Designing a minibinder for the Emalynvirus head-to-tail stopper

The target is the head-to-tail stopper from an unclassified Emalynvirus.

Target sequence: MSEQTRVQVQFQAWVNGEWQKVGRRTWLERSMIPPVGDQIIITRGVKRNDPTRPGQPKPIVQEDFQYVVKERIWSLMNASSYGVIIVVEEATQ

Starting binder: QEYYDGPDDQKNLSPKEKLQSKLMNVVFDEFDKYRTKAAKASPEEAIKLYAEMEIKVMEKQLKILGLQ

Backbone model:
């Protein structure tokens, strides 16, 4: 079985009264699209103080955040494009 | 918490995939806006909002394709 066709993916979450993008839009192999209920890790940029370097602008660092897949919304726009919105919520620690 | 995720992943896309990405990005962008509005609306109004979204997406996609 070949799962070579890639699908464009947007992760999103309900944040502060609106649906917001989570992470970067990306292309995943169809077989790698997480099912509802899976926990996934999305690496996101955040600004963090570096206490060893005071006085410098806050760097953007990459951190891993855990999410649970709540919903998958497939868009079958036309014969030549597929996309999926994966609705996530932050996983409780 | 504010996030700074950087530009979307477009590495190794063919010209066809780049076009597909442009078309799909319209769907993603409009869906975020209209779903937010629909979540705050009555069921009747939500149906109208999704119909409006479909028209807006089609209009923008036809423009990208040069078919206006």
């Amino acid at each position: 079985m070949s799962e070579q066709t890639r699908v464009q993916v947007q992760f999103q979450a309900w944040v502060n009264g609106e649906w917001q993008k989570v992470g970067r839009r990306t292309w995943l192999e169809r077989s790698m699209i997480p099912p509802v209920g899976d926990q996934i890790i999305i690496t996101r940029g955040v600004k963090r103080n570096d206490p060893t370097r005071p006085g410098q602008p806050k760097p953007i660092v990459q951190e891993d955040f855990q999410y649970v897949v709540k919903e998958r919304i497939w868009s079958l726009m036309n014969a030549s494009s597929y996309g999926v919105i994966i609705v996530v919520e932050e996983a409780t620690q | 918490q504010e996030y700074y995720d950087g530009p979307d992943d477009q590495k190794n896309l063919s010209p066809k995939e780049k076009l597909q990405s442009k078309l799909m990005n319209v769907v993603f962008d409009e869906f975020d806006k209209y779903r937010t509005k629909a979540a705050k609306a009555s069921p009747e109004e939500a149906i109208k909002l999704y119909a409006e979204m479909e028209i807006k997406v089609m209009e923008k996609q036809l423009k990208i394709l040069g078919l206006q």

Every structure and every change in binding described here is a computed prediction, not a measurement.

What happens with S to T at binder position 21, where the serine in the first helix hydrogen-bonds to target Q8? The design ranks worse, so the starting binder remains the current lead. T21 keeps that bond, but binder D9 loses its contacts with target R25 and T26. Nothing at position 21 itself clearly explains the drop.

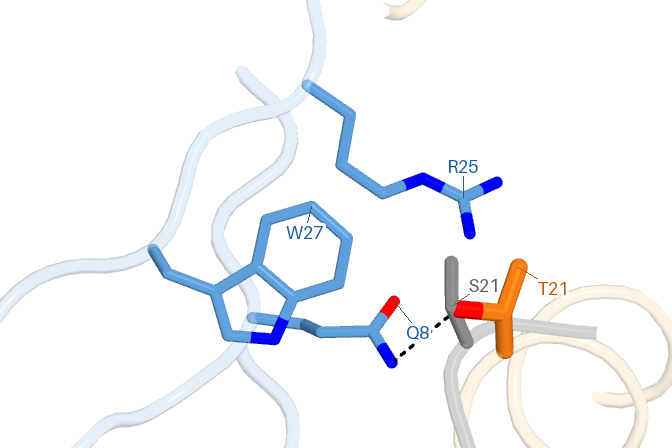
S to T at position 21, with the old side chain in gray, the new in orange, and target Q8, R25 and W27 in blue. Each close-up shows one of several predicted models, with close polar atoms joined by dashes; the description keeps to bonds found in a majority of the models.

What about K to Y at position 40, where the lysine in the first helix hydrogen-bonds to the backbone of target G17? The predicted effect is positive, and this becomes the current lead. Y40 keeps the bond and also rests against target W14, so the gain probably comes from bringing two aromatic side chains together.

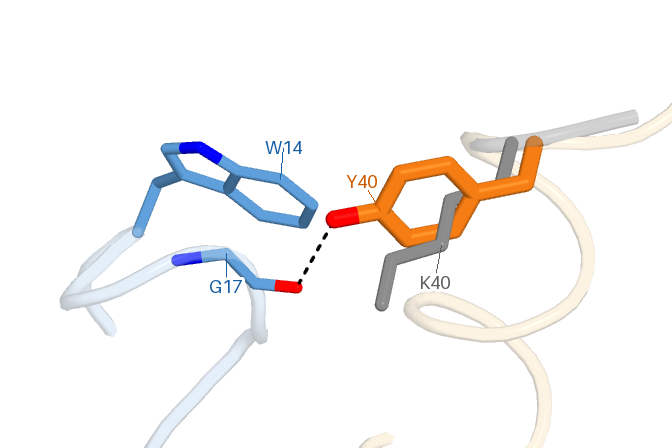
K to Y at position 40, with target W14 and G17.

How do F to M at position 28 and Q to W at position 61 fare together? Binder F28 lies across target Q8, V9, Q10, R25 and I85, while Q61, in the binder's second helix, grazes target M77. The pair is predicted to impair binding. M28 keeps those partners and adds target G83, and W61 leans on target M77. The contacts offer no clear explanation, though a flexible methionine may fit this strand surface less well than a flat ring.

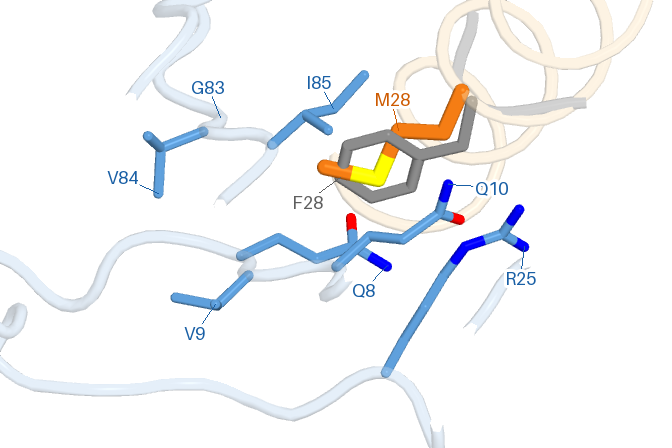
F to M at position 28, with target Q8, V9, Q10, R25, G83 and I85.

What follows from D to L at position 8, N to S at position 12 and L to A at position 23? In the binder's opening loop, D8 forms salt bridges with target K21 and R25, and the N12 backbone bonds to target R6. Binder L23 only brushes target M77. This round ranks far worse. L8 lies against target Q8 and R25, while S12 and A23 make no lasting contact. Removing an acid from between two basic residues is a likely cost, though it is not tested alone here.

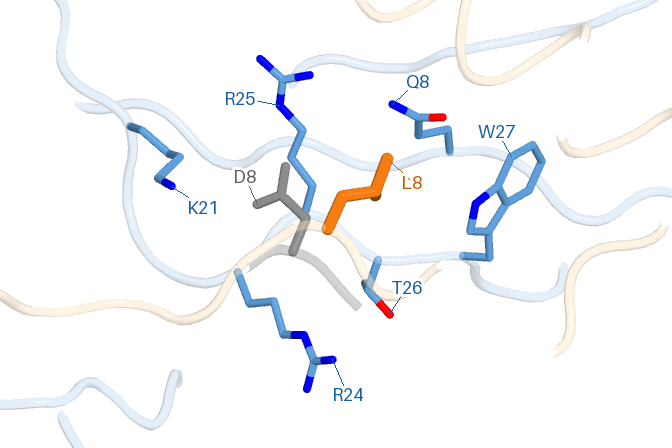
D to L at position 8, with target Q8, K21 and R25.

What if N to P at position 12 joins F to L at position 31 and Y to Q at position 40? Binder N12 bonds to target R6, F31 covers target I73 and I85, and Y40 meets target W14 and G17. The predicted effect is strongly negative. P12 hardly reaches R6, L31 retains only I85, and Q40 keeps the G17 bond but leaves W14. These losses may add up.

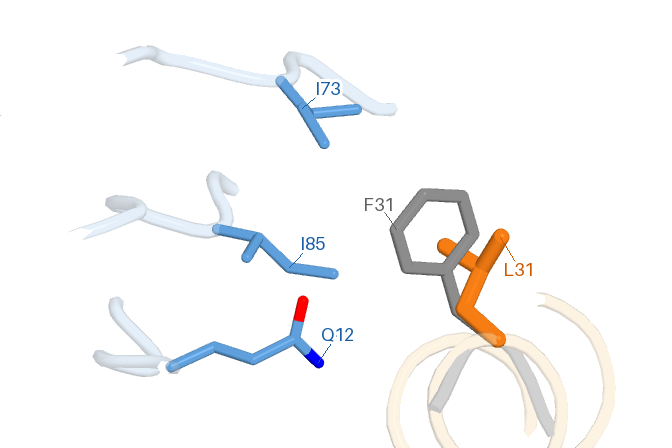
F to L at position 31, with target Q12, I73 and I85.

How does the binder respond to E to R at position 2, Y to H at position 4 and E to K at position 17? Binder E2 skims target G45 and V46, Y4 pairs backbones with target G45 and touches V46, K47 and I60, and E17 has a salt bridge to target R6 and contact with W27. The combination is predicted to impair binding greatly. R2 reaches target I41 and D64, H4 merely grazes target T43, and K17 keeps only W27. Displacement of the binder's first residues and the lost salt bridge could both contribute.

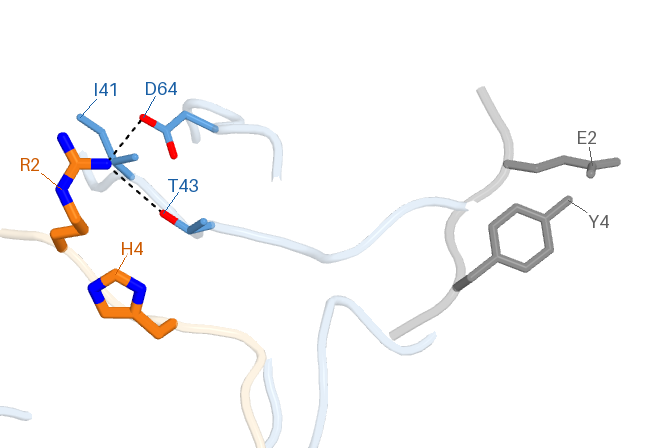
Y to H at position 4 and E to R at position 2, with target I41, T43 and D64 and the old binder overlaid on the new pose.

What comes of Y to F at position 3 together with S to T at position 21? Binder Y3 sits against target R44, V46 and F65 and bonds to target E90, while S21 bonds to target Q8. The design ranks better, and both substitutions enter the current lead. F3 keeps the packing without the E90 bond. T21 now bonds to target W27, and binder Q20 picks up target Q8 and W27. Since T21 ranks worse alone, either F3 outweighs it or its effect depends on the surrounding sequence.

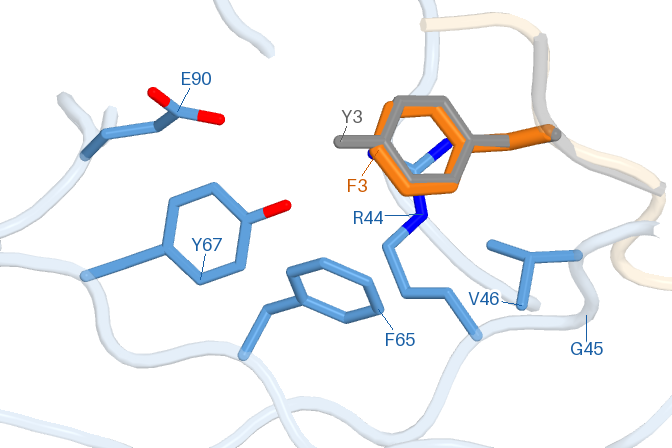
Y to F at position 3, with target R44, V46, F65 and E90.

What do P to H at position 7 and D to S at position 8 do? The backbone of binder P7 bonds to target R24, and D8 pairs with target K21 and R25. The result ranks far worse than the current lead. Both new residues make only glancing contact, and binder D9 loses its bond to target T26. The loop probably benefits from the acid's charge, and perhaps from proline's rigidity.

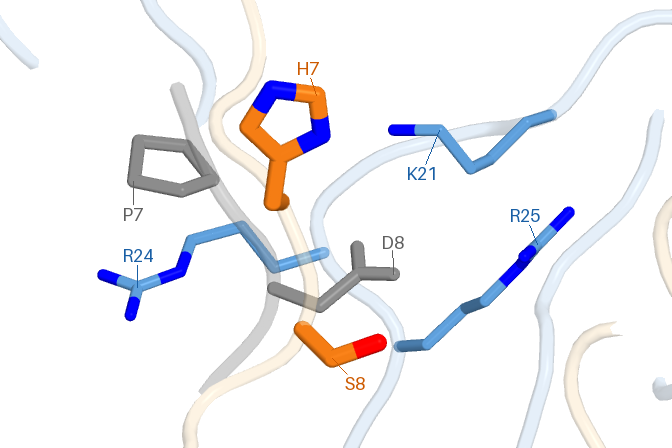
D to S at position 8 and P to H at position 7, with target K21, R24 and R25.

Where do F to Y at position 3, D to M at position 32 and K to E at position 56 leave the design? Binder F3 touches target R44, V46 and F65, D32 bonds to target Q10 and Q12, and K56 has no regular partner. The predicted effect is about neutral, and the current lead stays. Y3 regains the bond to target E90, M32 lies along target Q12, W19, Q20 and K21, and E56 remains unengaged. New packing may offset the lost hydrogen bonds.

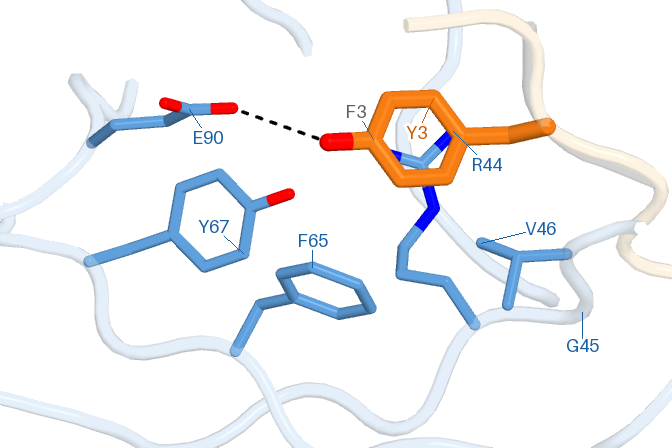
F to Y at position 3, with target R44, V46, F65 and E90.

What about L to I at position 13, D to T at position 29 and V to N at position 57? Binder L13 rests on target W27, D29 forms a salt bridge with target R25, and V57 meets target M77. These substitutions are predicted to impair binding severely. I13 still reaches W27, but T29 and N57 both lose their partners, making the missing charge pair and hydrophobic contact the likelier causes.

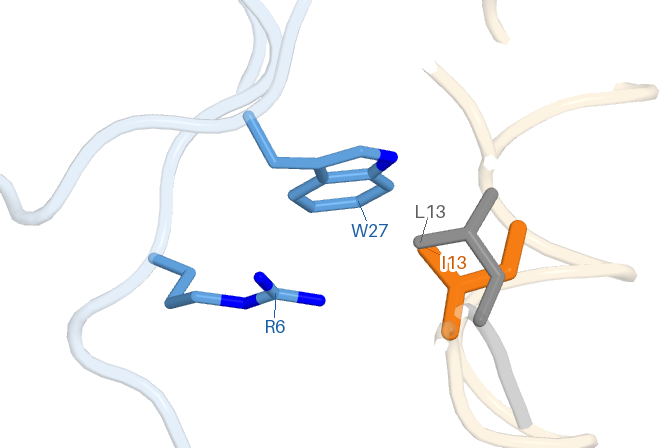
L to I at position 13, with target R6 and W27.

How does a round with D to Y at position 32 and Q to Y at position 61 turn out? Binder D32 bonds to target Q10 and Q12, and Q61 lightly touches target M77. It ranks far worse. Y32 trades the bonds for packing against target Q12 and W19, and Y61 just skims target M77 and N78. Methionine at 32 makes a similar trade in a neutral round, so ring bulk at either position is a more plausible cause than the lost bonds.

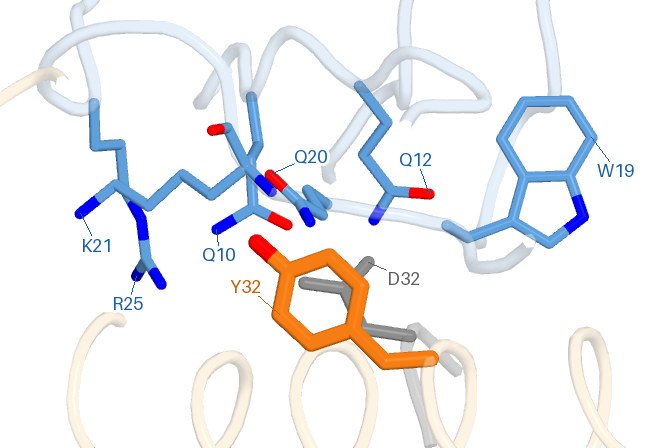
D to Y at position 32, with target Q10, Q12 and W19.

What results from F to V at position 31, D to E at position 32 and E to L at position 54? Binder F31 covers target I73 and I85, D32 bonds to target Q10 and Q12, and E54 lies against target M77. The set is predicted to improve binding, and all three are carried forward. V31 keeps I85 while binder R35 takes up I73. E32 retains the Q10 bond and reaches target W19 and Q20, and L54 gives M77 a nonpolar neighbor. Leucine plausibly suits methionine better than an acid does, but no single substitution can be credited.

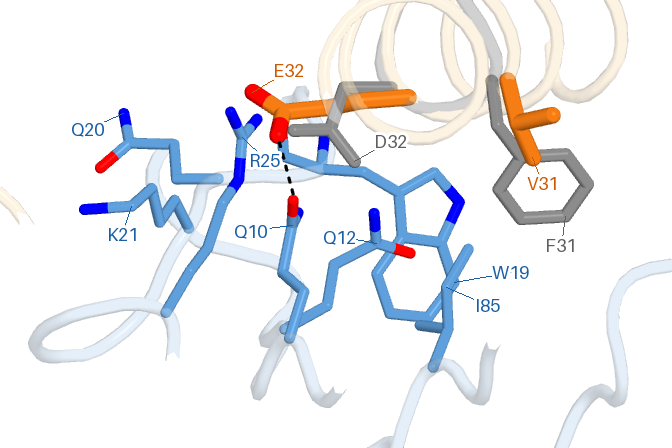
D to E at position 32 and F to V at position 31, with target Q10, W19, Q20 and I85.

What does D to P at position 8 do alone? In the current lead, D8 forms a salt bridge with target K21 and sits against target R25, bonding to its backbone. The predicted effect is strongly negative. No reliable bound arrangement emerges, so new contacts cannot be described. Proline removes the charge and restricts the backbone, either of which could unsettle this loop.

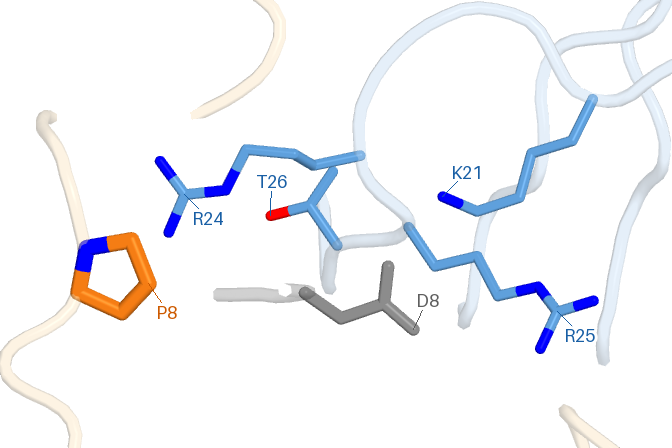
D to P at position 8, with target K21, R24, R25 and T26 and the variant overlaid on the earlier pose.

What if E to I at position 2 comes with L to T at position 13? Binder E2 brushes target G45 and V46, and L13 leans on target W27. The design ranks far worse. The binder shifts, with I2 meeting target I41, F3 leaving target R44, V46 and F65, and T13 losing W27. A hydrophobic residue at 2 may draw the chain end away, while threonine may be too small and polar for the tryptophan.

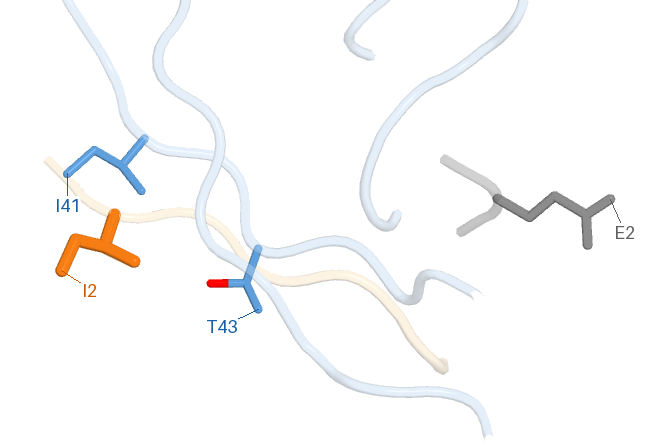
E to I at position 2, with target I41 and T43 and the old binder overlaid on the new pose.

How does E to L at position 32 compare, given that the glutamate bonds to target Q10 and touches target W19 and Q20? It ranks about the same, and E32 is retained. L32 gives up the bond and lies against target Q12, W19 and Q20, suggesting that this position does not need a charge.

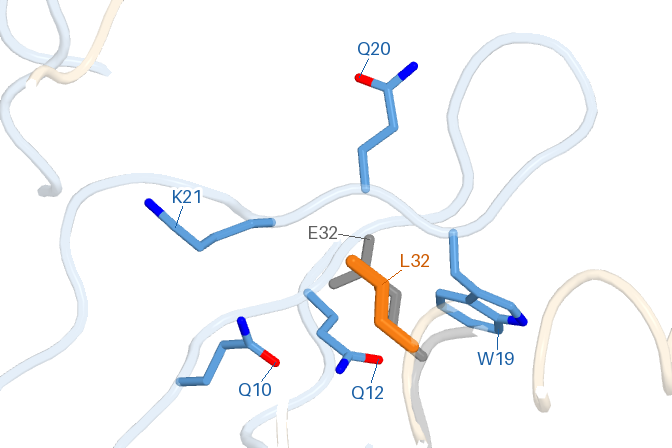
E to L at position 32, with target Q10, Q12, W19 and Q20.

What follows from E to S at position 2, F to E at position 3 and D to Y at position 8? Binder E2 grazes target G45 and V46, F3 nestles against target R44, V46 and F65, and D8 holds target K21 and R25. This round is predicted to impair binding greatly. S2 and E3 find no stable partners, Y8 scarcely reaches target R24, and binder Y4, D5 and P7 each lose a bond to the target. Removing the ring at 3 and the acid at 8 probably loosens much of the loop.

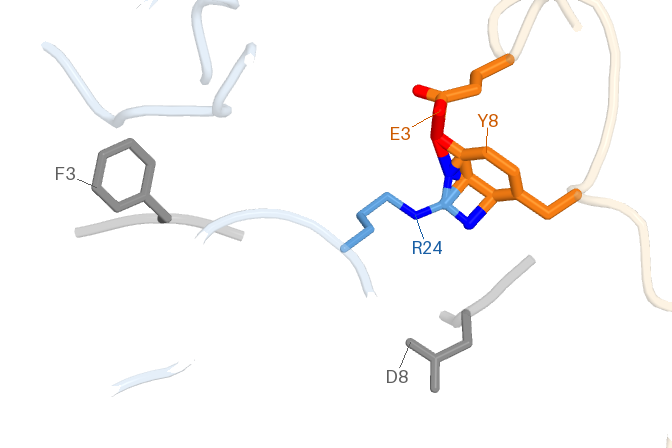
D to Y at position 8 and F to E at position 3, with target R24 and the old binder overlaid on the new pose.

What comes of D to E at position 29, E to D at position 32 and R to Q at position 35? Binder D29 pairs with target R25, E32 contacts target Q10, W19 and Q20, and R35 contacts target Q12, W19 and I73. The predicted effect is large and negative. E29 loses the salt bridge, D32 only skims W19, and Q35 keeps Q12 and W19 but misses I73. Both acids keep their charge, so side-chain length appears to matter, although the three effects cannot be separated.

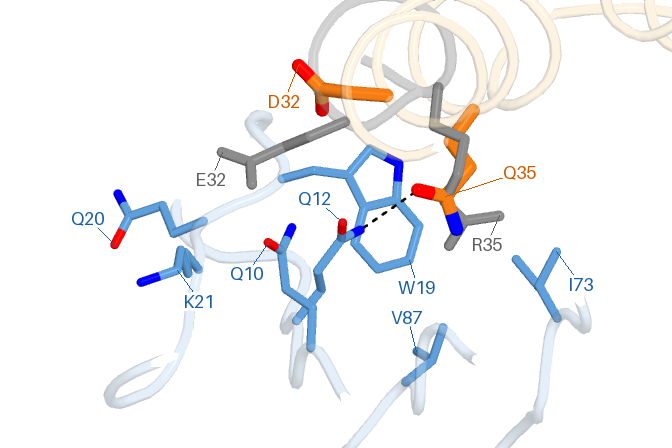
R to Q at position 35 and E to D at position 32, with target Q10, Q12, W19 and I73.

What about Y to H at position 4 by itself, where the tyrosine pairs backbones with target G45 and rests on target K47 and I60? It ranks worse. H4 only grazes target T43, and the binder shifts so that its first residues meet target I41 and F3 leaves its usual site. Tyrosine seems to hold this segment in register.

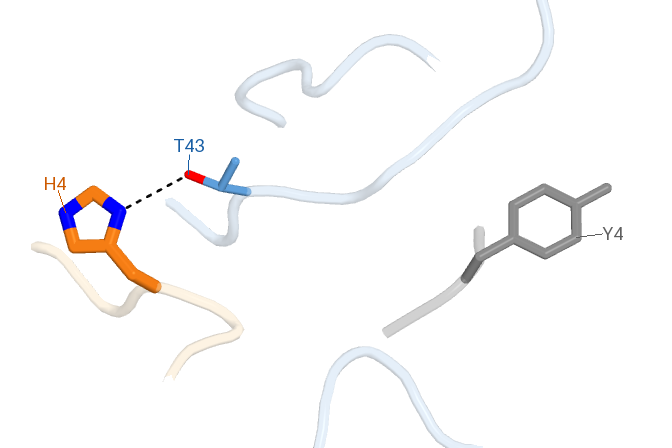
Y to H at position 4, with target T43 and the old binder overlaid on the new pose.

The best design overall ranks far better than the start and has a confidently predicted interface. It carries Y to F at position 3, S to T at 21, F to V at 31, D to E at 32, K to Y at 40 and E to L at 54.

Final binder: QEFYDGPDDQKNLSPKEKLQTKLMNVVFDEVEKYRTKAAYASPEEAIKLYAEMLIKVMEKQLKILGLQ

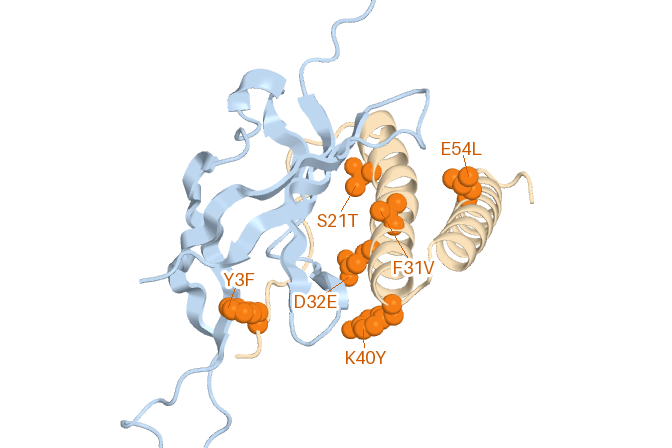
The final complex, with the target in pale blue, the binder in pale orange and side chains that differ from the start as orange spheres.

What does this target want from a binder? In the opening loop, the predictions favor an aromatic ring at 3 against target R44, V46 and F65, tyrosine at 4 beside target K47 and I60, and aspartate at 8 for target K21 and R25. Binder D5 and D9 add polar contacts but are never varied.

Further along, they favor tyrosine at 40 against target W14. Evidence from combined substitutions also supports leucine at 13 on target W27, phenylalanine at 28 across the target's strands, aspartate at 29 for target R25, arginine at 35 by target W19 and I73, and nonpolar residues at 54 and 57 around target M77. Position 32 accepts glutamate or leucine, and valine can serve at 31.

The predictions argue against replacing binder D8 or putting histidine at 4. Less certainly, they disfavor removing the ring at 3, changing D29, placing small polar residues at 13 or 57, and adding bulky aromatics at 32 or 61.